Mutational analysis of a minibinder against a ubiquitin-like domain

The target is a ubiquitin-like domain-containing protein from Scenedesmaceae.

Target sequence: MDLGQLEATKAAWGDERAKEIAQEEGQDCSIVLQLPDGTQHPHTFKMGATVAYVKLQVEQAYSIPMGKQKLTTSQGKTLIDPLSLADCPGITPDAACLVLVSEIGE

Starting binder sequence: SLARKLRMIKKNLDYIAEQLAIIDMFSKFGIENPGKLSKKEEKTVSNEISIAIENIKDAIESIIDTIQ

Backbone model:
């Protein structure tokens, strides 16, 4: 057992959570992702998508590892991996929602 | 509805259990390898435990918000 195996185990748990099938349900939700460099990137997700799924998309698009991401609303509420966007405070299909992506240090 | 709130709480509890398992496995790794870790490896272990603790705090806050 070595450190690389532990990191892989943690990553596998995150991947399983991010790939749950329910991500494709619900209305479209416009999310503006603000990356750590301050740039803003508009995206569309389903309201049934989980926060973990959103983090996976951020990793694939911007190379920020899921496990180092913290997503917060403009109101300071942290989005929690297992919840769907429909269950997140401050997320609504009625308007574009700003979500701040911060990166937790190594 | 109450059922929806309880499902949200259950999801948070499952997530917290996963974060506790992360803390446990990195802690055991450090305990079982005294003096054998590089400074980078020690920082990784400490950082992973700190991240998991922060995730637990955020999940508890989510539960509190849900029940109110």
């Amino acid at each position: 057992m070595d450190l690389g195996q532990l990191e892989a185990t943690k990553a596998a748990w995150g991947d399983e959570r991010a790939k749950e099938i329910a991500q494709e349900e619900g209305q479209d939700c416009s999310i503006v992702l603000q990356l750590p460099d301050g740039t803003q990137h508009p995206h569309t997700f389903k309201m049934g998508a989980t926060v973990a799924y959103v983090k996976l998309q951020v990793e694939q698009a911007y190379s920020i590892p899921m496990g180092k991401q913290k997503l917060t609303t403009s109101q300071g509420k942290t989005l929690i991996d297992p919840l769907s966007l429909a269950d997140c405070p401050g997320i609504t299909p009625d308007a574009a929602c700003l979500v701040l992506v911060s990166e937790i240090g190594e | 509805s109450l059922a929806r709130k309880l499902r949200m709480i259950k999801k948070n509890l499952d997530y917290i259990a996963e974060q506790l398992a992360i803390i446990d496995m990195f802690s055991k790794f450090g305990i079982e390898n005294p003096g054998k870790l590089s400074k980078k490896e020690e920082k990784t272990v400490s950082n992973e435990i700190s991240i998991a603790i922060e995730n637990i705090k955020d999940a508890i806050e989510s539960i509190i918000d849900t029940i109110q």

All structures and outcomes below are computational predictions, and none has been tested experimentally.

1. The first mutant adds M8L, A17K, E18R and S62E to the starting design, which is the initial template (the best design so far). According to the model, the set likely diminishes binding greatly. The mutant cannot be placed reliably, so its contacts are unknown. In the template, binder Glu18 on helix 1 lies against target Trp13 and forms a salt bridge with target Arg17. An arginine there, with a new lysine beside it, may repel Arg17, although no mutation is isolated. The template is unchanged.

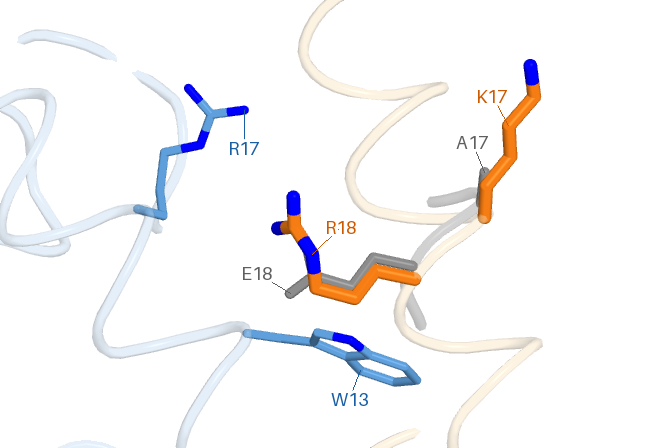
E18R and A17K near target Trp13 and Arg17, with old side chains in gray, new ones in orange and target residues in blue. Throughout, dashed lines are the polar contacts of just the one model drawn; the text counts only contacts that most of the models share.

2. The N12F, M25E, E41V and S62I form of the binder is predicted to grip the target far less tightly, and is dropped. Binder Met25 spans target Leu6, Thr9 and Lys10, whereas Glu25 reaches only Leu6, plausibly a poor partner for a charge. Binder Phe12 gains contact with target Ile80, Pro82 and Leu83, but nearby binder Arg4, Met8 and Lys11 all lose interactions. Binder Val41 and Ile62 keep their predecessors' partners.

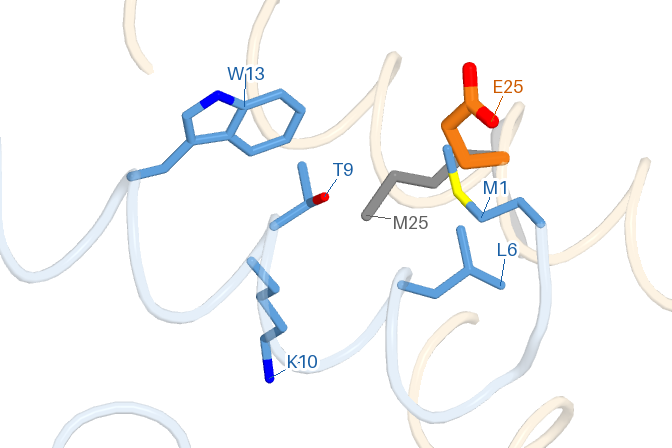
M25E with target Leu6, Thr9, Lys10 and Trp13.

3. Against the template, the mutant with R4G, N12D, E18D and F29W likely loses heavily on predicted binding, and is discarded. The model finds no dependable binding position. Glycine removes the binder Arg4 side chain, which pairs with target Asp87 and hydrogen-bonds to the backbone of target Ala86, and the shorter Asp18 may struggle to reach target Arg17. Either could contribute.

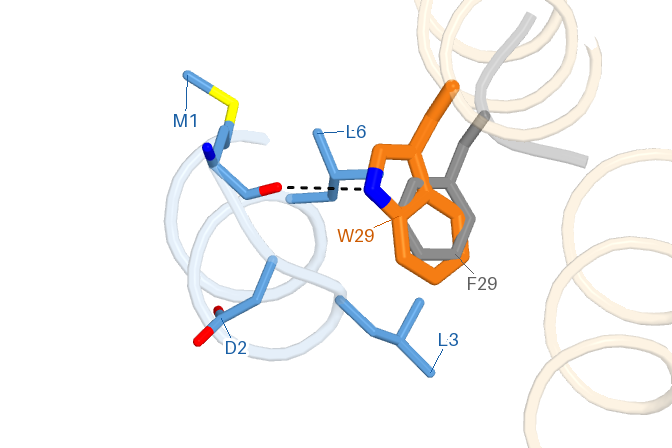
F29W with target Met1, Asp2, Leu3 and Leu6.

4. The model indicates that F29L, V45E and D58E together likely weaken binding sharply, so the template stays. With the mutant's placement uncertain, only the old contacts offer clues. Binder Val45 on helix 2 grazes target Leu3, where glutamate would put a charge beside a hydrophobic side chain. Lengthening binder Asp58 could also disturb its salt bridge with target Lys70.

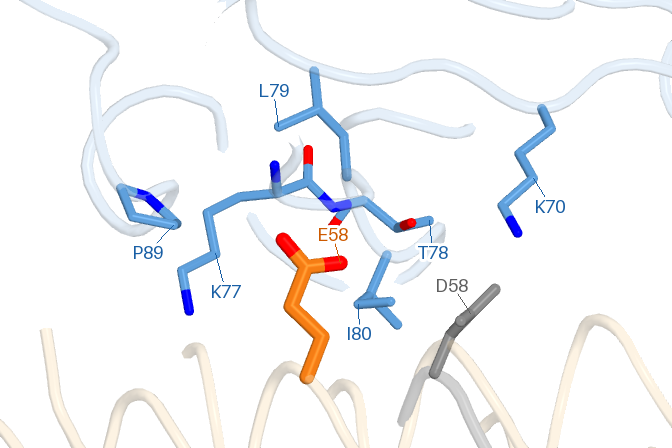
D58E, overlaid on the template's pose, with target Lys70, Lys77, Thr78 and Ile80.

5. The N12L form is predicted to hold the target more tightly. Binder Asn12 only brushes target Ile80 and Leu83, while Leu12 rests against both. Leucine is similar in size but nonpolar, so it probably covers this hydrophobic loop better, outweighing the lost contact between binder Lys11 and target Leu83. This mutant becomes the template.

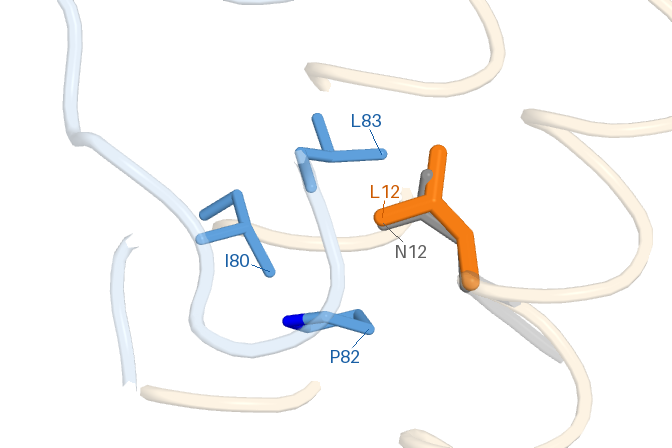
N12L with target Ile80, Pro82 and Leu83.

6. Compared with the new template, the combination of R4I, E41Y and E48Y likely loses on modelled binding and is not kept. Binder Ile4 gives up the arginine's links to target Ala86 and Asp87. Binder Tyr48 replaces a like-charge approach to target Glu7 with a hydrogen bond, but forfeits the salt bridge with target Lys10. Binder Tyr41 stays against target Leu3. The lost charge pairs are a plausible cause.

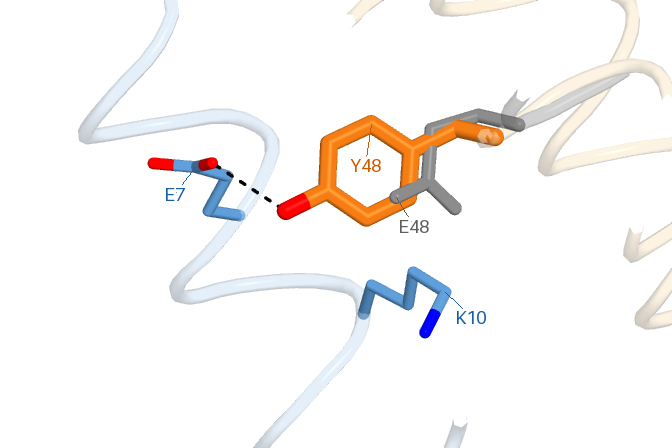
E48Y with target Glu7 and Lys10.

7. By the model's account, E18Q, G30A, S50K and E61D likely have little net effect on binding, and the template is retained. Binder Gln18 still lies on target Trp13 and hydrogen-bonds to target Arg17, suggesting that a neutral polar group can stand in for the acid. The other mutated positions make no lasting target contact, though binder Glu54 loses its salt bridge with target Lys70.

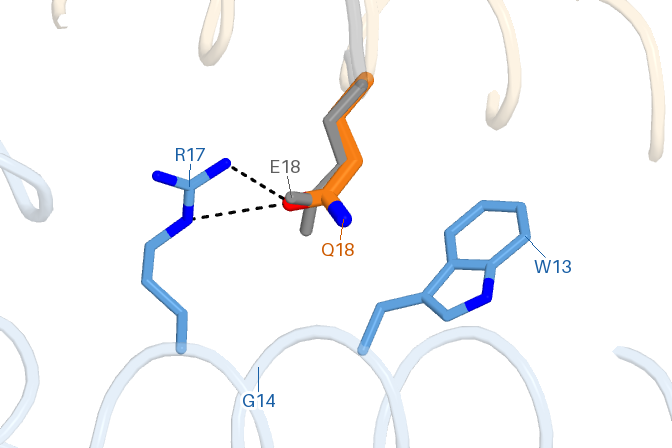
E18Q with target Trp13, Gly14 and Arg17.

8. The E41V form is expected to grip the target much less tightly and is set aside. Binder Glu41 lies against target Leu3, and with valine the model no longer settles on a complex. That contact does not explain so large a loss. Valine's branched side chain is less favorable in a helix and might unsettle helix 2. The same mutation may have contributed to the result for mutant 2.

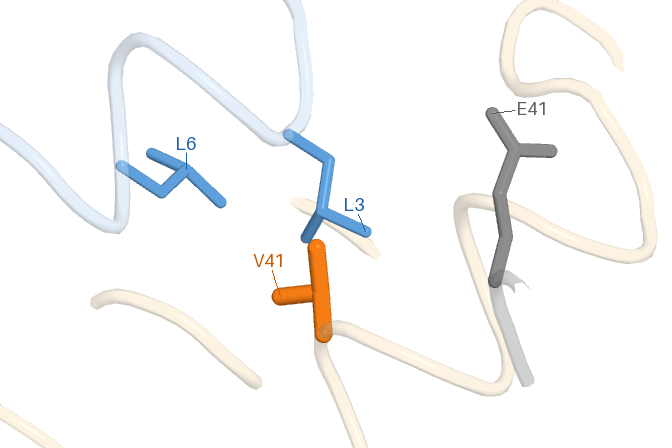
E41V, overlaid on the template's pose, with target Leu3 and Leu6.

9. Against the template, the F26R, F29Y and A59L mutant likely loses by a wide margin on computed binding, and is rejected. Its contacts cannot be assigned. In the template, binder Phe26 and Phe29 cover target Leu3 and Leu6, so a charged arginine and an added hydroxyl may spoil a hydrophobic patch. A larger residue at binder position 59 could also crowd target Ile80.

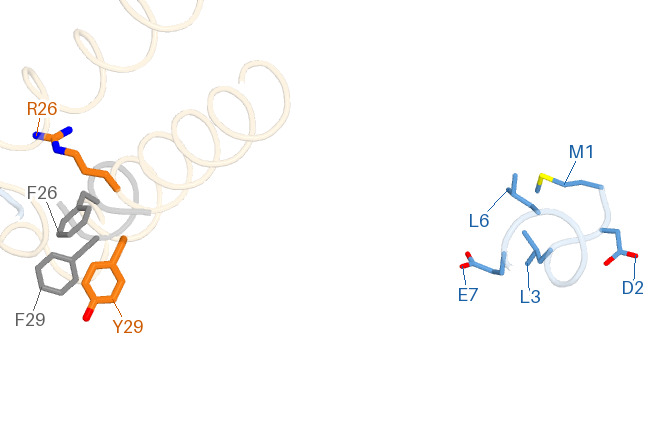
F29Y and F26R with target Asp2, Leu3, Leu6 and Glu7.

10. The model suggests that F29W, E41W and N47G likely leave binding about the same, so the template stands. Binder Trp29 keeps the contacts with target Asp2, Leu3 and Leu6, and Trp41 keeps that with Leu3. Gly47 gives up only a marginal contact with target Gly105. The larger rings find no new partners, but binder position 41 evidently need not be glutamate in this setting.

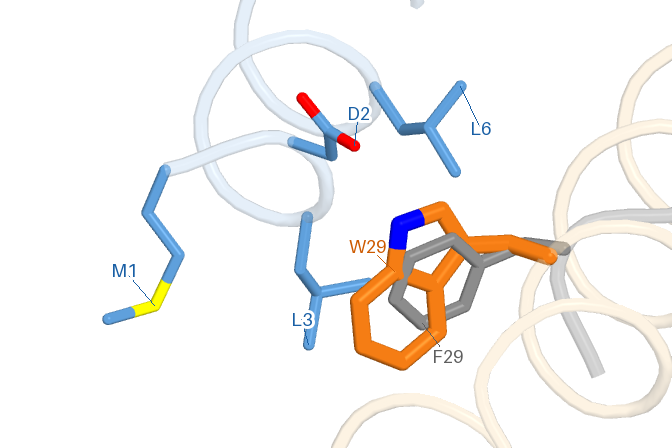
F29W beside target Met1, Asp2, Leu3 and Leu6.

11. With L12T, D14P, A17I and S27T, the binder is predicted to hold the target less tightly, and the set is not adopted. Binder Thr12 retains target Ile80 but loses Leu83, and proline may distort helix 1. Binder Lys11 trades target Pro82 for a salt bridge with Asp87, while target Ile80 loses binder Tyr15 and gains Ser62. Poorer hydrophobic coverage of the loop would fit the result for mutant 5.

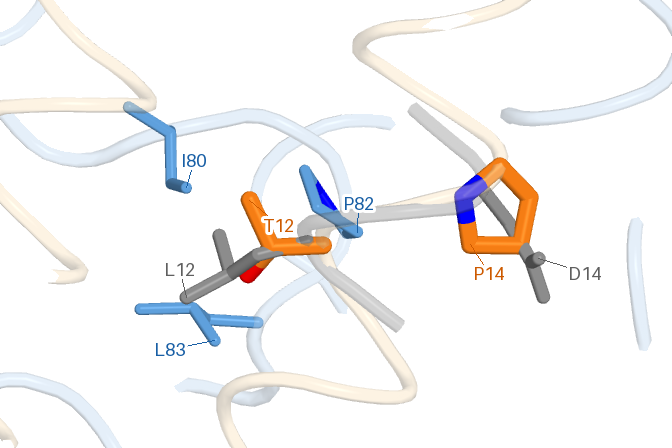
L12T and D14P with target Ile80, Pro82 and Leu83.

12. Relative to the template, E18I, E48Q and S62I together likely lose badly on predicted binding and are dropped. Binder Ile18 scarcely reaches target Trp13 and Arg17 and, unlike glutamate or glutamine, offers no polar partner for the arginine. Binder Gln48 reduces the salt bridge with target Lys10 to a hydrogen bond, and binder Glu54 and Asp58 lose their bridges to target Lys70. Closer contact of binder Ile62 with target Ile80 and Leu83 apparently cannot compensate.

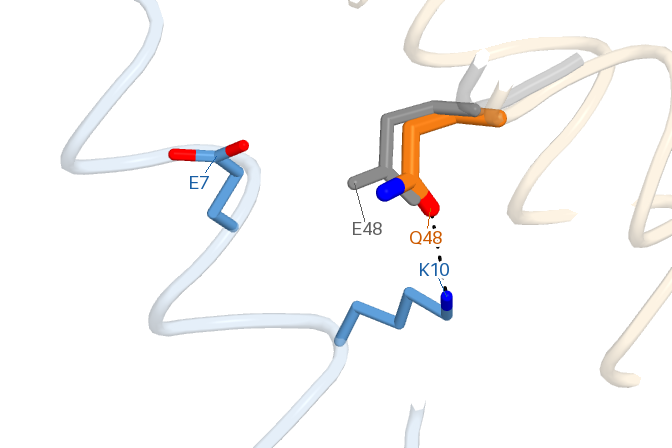
E48Q with target Glu7 and Lys10.

13. From what the model says, K11M likely has no appreciable effect on binding. Binder Lys11 leans on target Pro82, whereas Met11 only skims Pro82, Leu83 and Asp87. Elsewhere, binder Asn47 gains a hydrogen bond to the backbone of target Glu106. The charge at position 11 seems dispensable, and the template is unchanged.

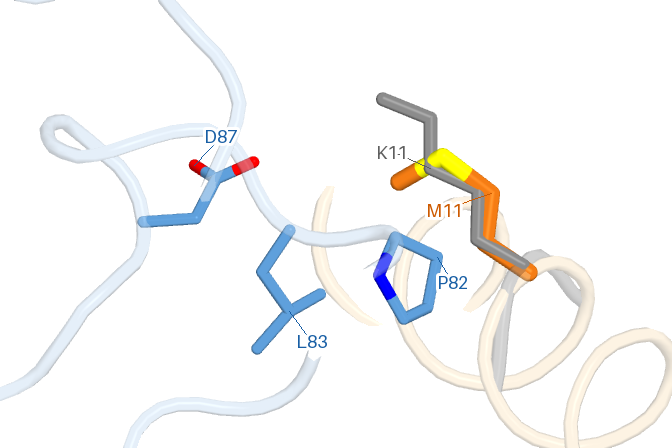
K11M with target Pro82, Leu83 and Asp87.

14. The F29L, G30A, S46P and E54M form is predicted to grip the target more tightly and becomes the template. Binder Leu29 keeps target Leu3 and Leu6 but releases Asp2, and Met54 exchanges the salt bridge with target Lys70 for nonpolar contact with Ile104. Binder Ala30 and Pro46 stay off the interface. Binder Lys40 now meets target Leu3, while binder Phe26 and Glu48 no longer sit close to target Glu7. A small repositioning that eases repulsion between the glutamates may help, but no single mutation can be credited.

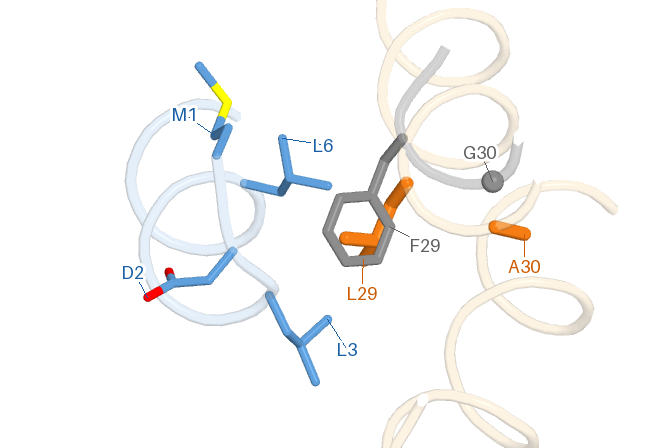
F29L and G30A with target Met1, Asp2, Leu3 and Leu6.

15. Against this template, the M54E, N55F and T66I mutant likely wins on predicted binding, and all its mutations are carried forward. Restored binder Glu54 regains the salt bridge with target Lys70 while still touching Ile104. Binder Asn55 has no persistent partner, but Phe55 lies across target Gly67, Gln69 and Ile104. Ile66 stays off the target. Binder Asp14 also pairs with target Arg17, and binder Ile51 reaches target Lys68. The gain plausibly combines newly buried surface with added charge pairing.

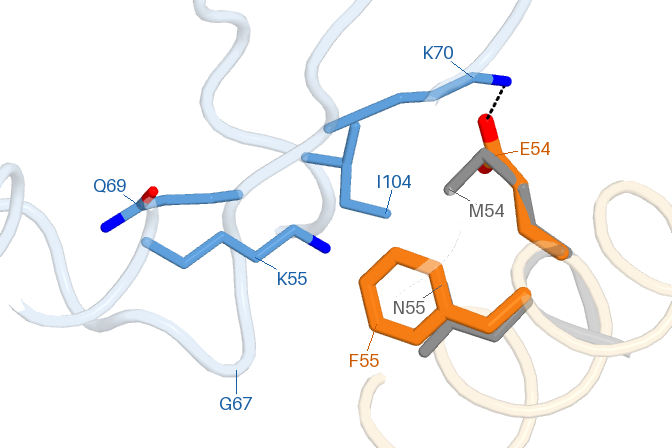
M54E and N55F with target Gly67, Gln69, Lys70 and Ile104.

16. In the model, M8F likely diminishes binding, and the template is kept. Binder Met8 contacts target Leu83 and Asp87, whereas Phe8 retains only Asp87. Binder Arg4 loses its hydrogen bond to target Ala86, and binder Asp14 its bridge to target Arg17. The rigid ring probably fits less well than flexible methionine and may shift helix 1.

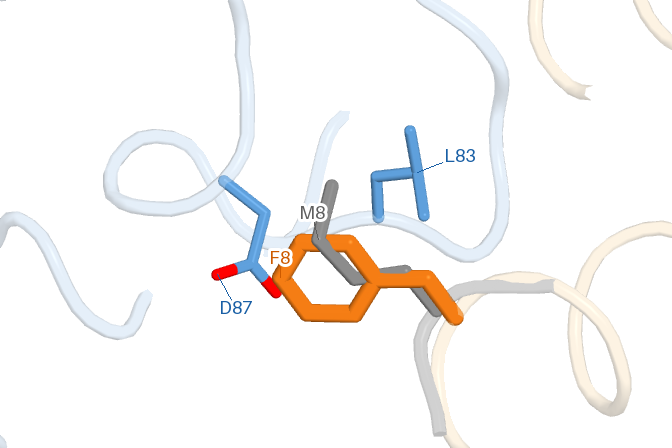
M8F with target Leu83 and Asp87.

17. The K11Y, N47Y and I51H form is expected to hold the target far less tightly and is discarded. Binder His51 keeps target Ile104 but loses Lys68 and Gly105. Binder Tyr47 reaches target Lys68 and hydrogen-bonds to the backbone of Ile104 instead of Glu106, while Tyr11 stays on target Pro82. Binder Asp14, Glu54 and Phe55 lose their interactions with target Arg17, Ile104 and Gly67, respectively. Disturbed packing around Ile104 is a reasonable explanation, though the mutations are not separated.

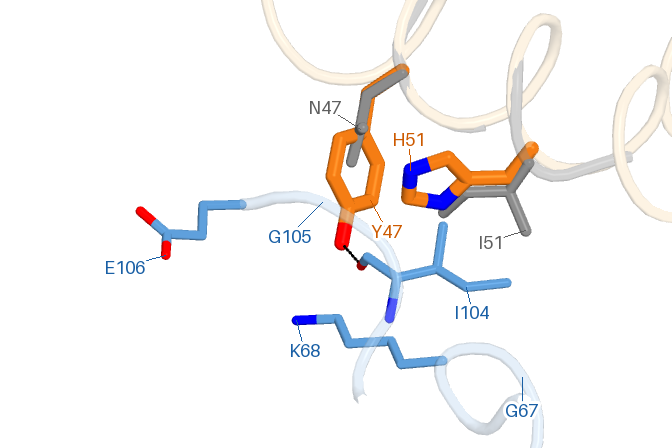
N47Y and I51H with target Lys68, Ile104, Gly105 and Glu106.

The best design overall is mutant 15, which differs from the start by N12L, F29L, G30A, S46P, N55F and T66I. It is predicted to bind far better than the starting design, and its interface is modelled with confidence.

Final binder sequence: SLARKLRMIKKLLDYIAEQLAIIDMFSKLAIENPGKLSKKEEKTVPNEISIAIEFIKDAIESIIDIIQ

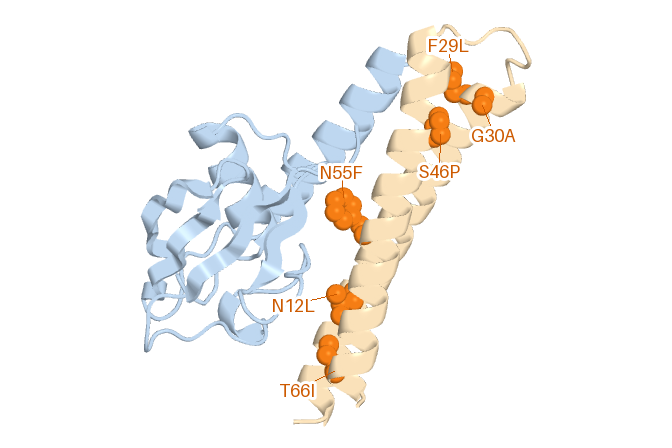
The final complex, with the target in pale blue, the binder in pale orange and side chains that differ from the start as orange spheres.

On binder helix 1, the predictions favor nonpolar side chains of suitable shape. Flexible Met8, Leu12 and Tyr15 cover the target loop from Ile80 to Leu83, with single mutations supporting the choices at positions 8 and 12. Binder Ala21, Ile22, Met25, Phe26 and Leu29 cover the target helix from Leu6 to Trp13. On helix 2, the favored arrangement places aliphatic Ile51 and aromatic Phe55 against target Ile104.

Around these patches, the predictions favor complementary charges, although the evidence comes mostly from combined mutations. Binder Arg4 pairs with target Asp87, and the binder's acids meet the target's bases: Asp14 and Glu18 with Arg17, Glu48 with Lys10, Glu54 and Asp58 with Lys70, and Asp65 with Lys77. The binder appears to tolerate methionine at 11, glutamine at 18 and hydrophobic residues of several sizes at 29.

The predictions most directly disfavor phenylalanine at binder position 8 and valine at 41. Less directly, they argue against charges at 25 or 26, removal of Arg4, arginine or isoleucine at 18, proline at 14 and histidine at 51. Added hydrophobic contact appears most useful where it leaves the surrounding salt bridges largely intact.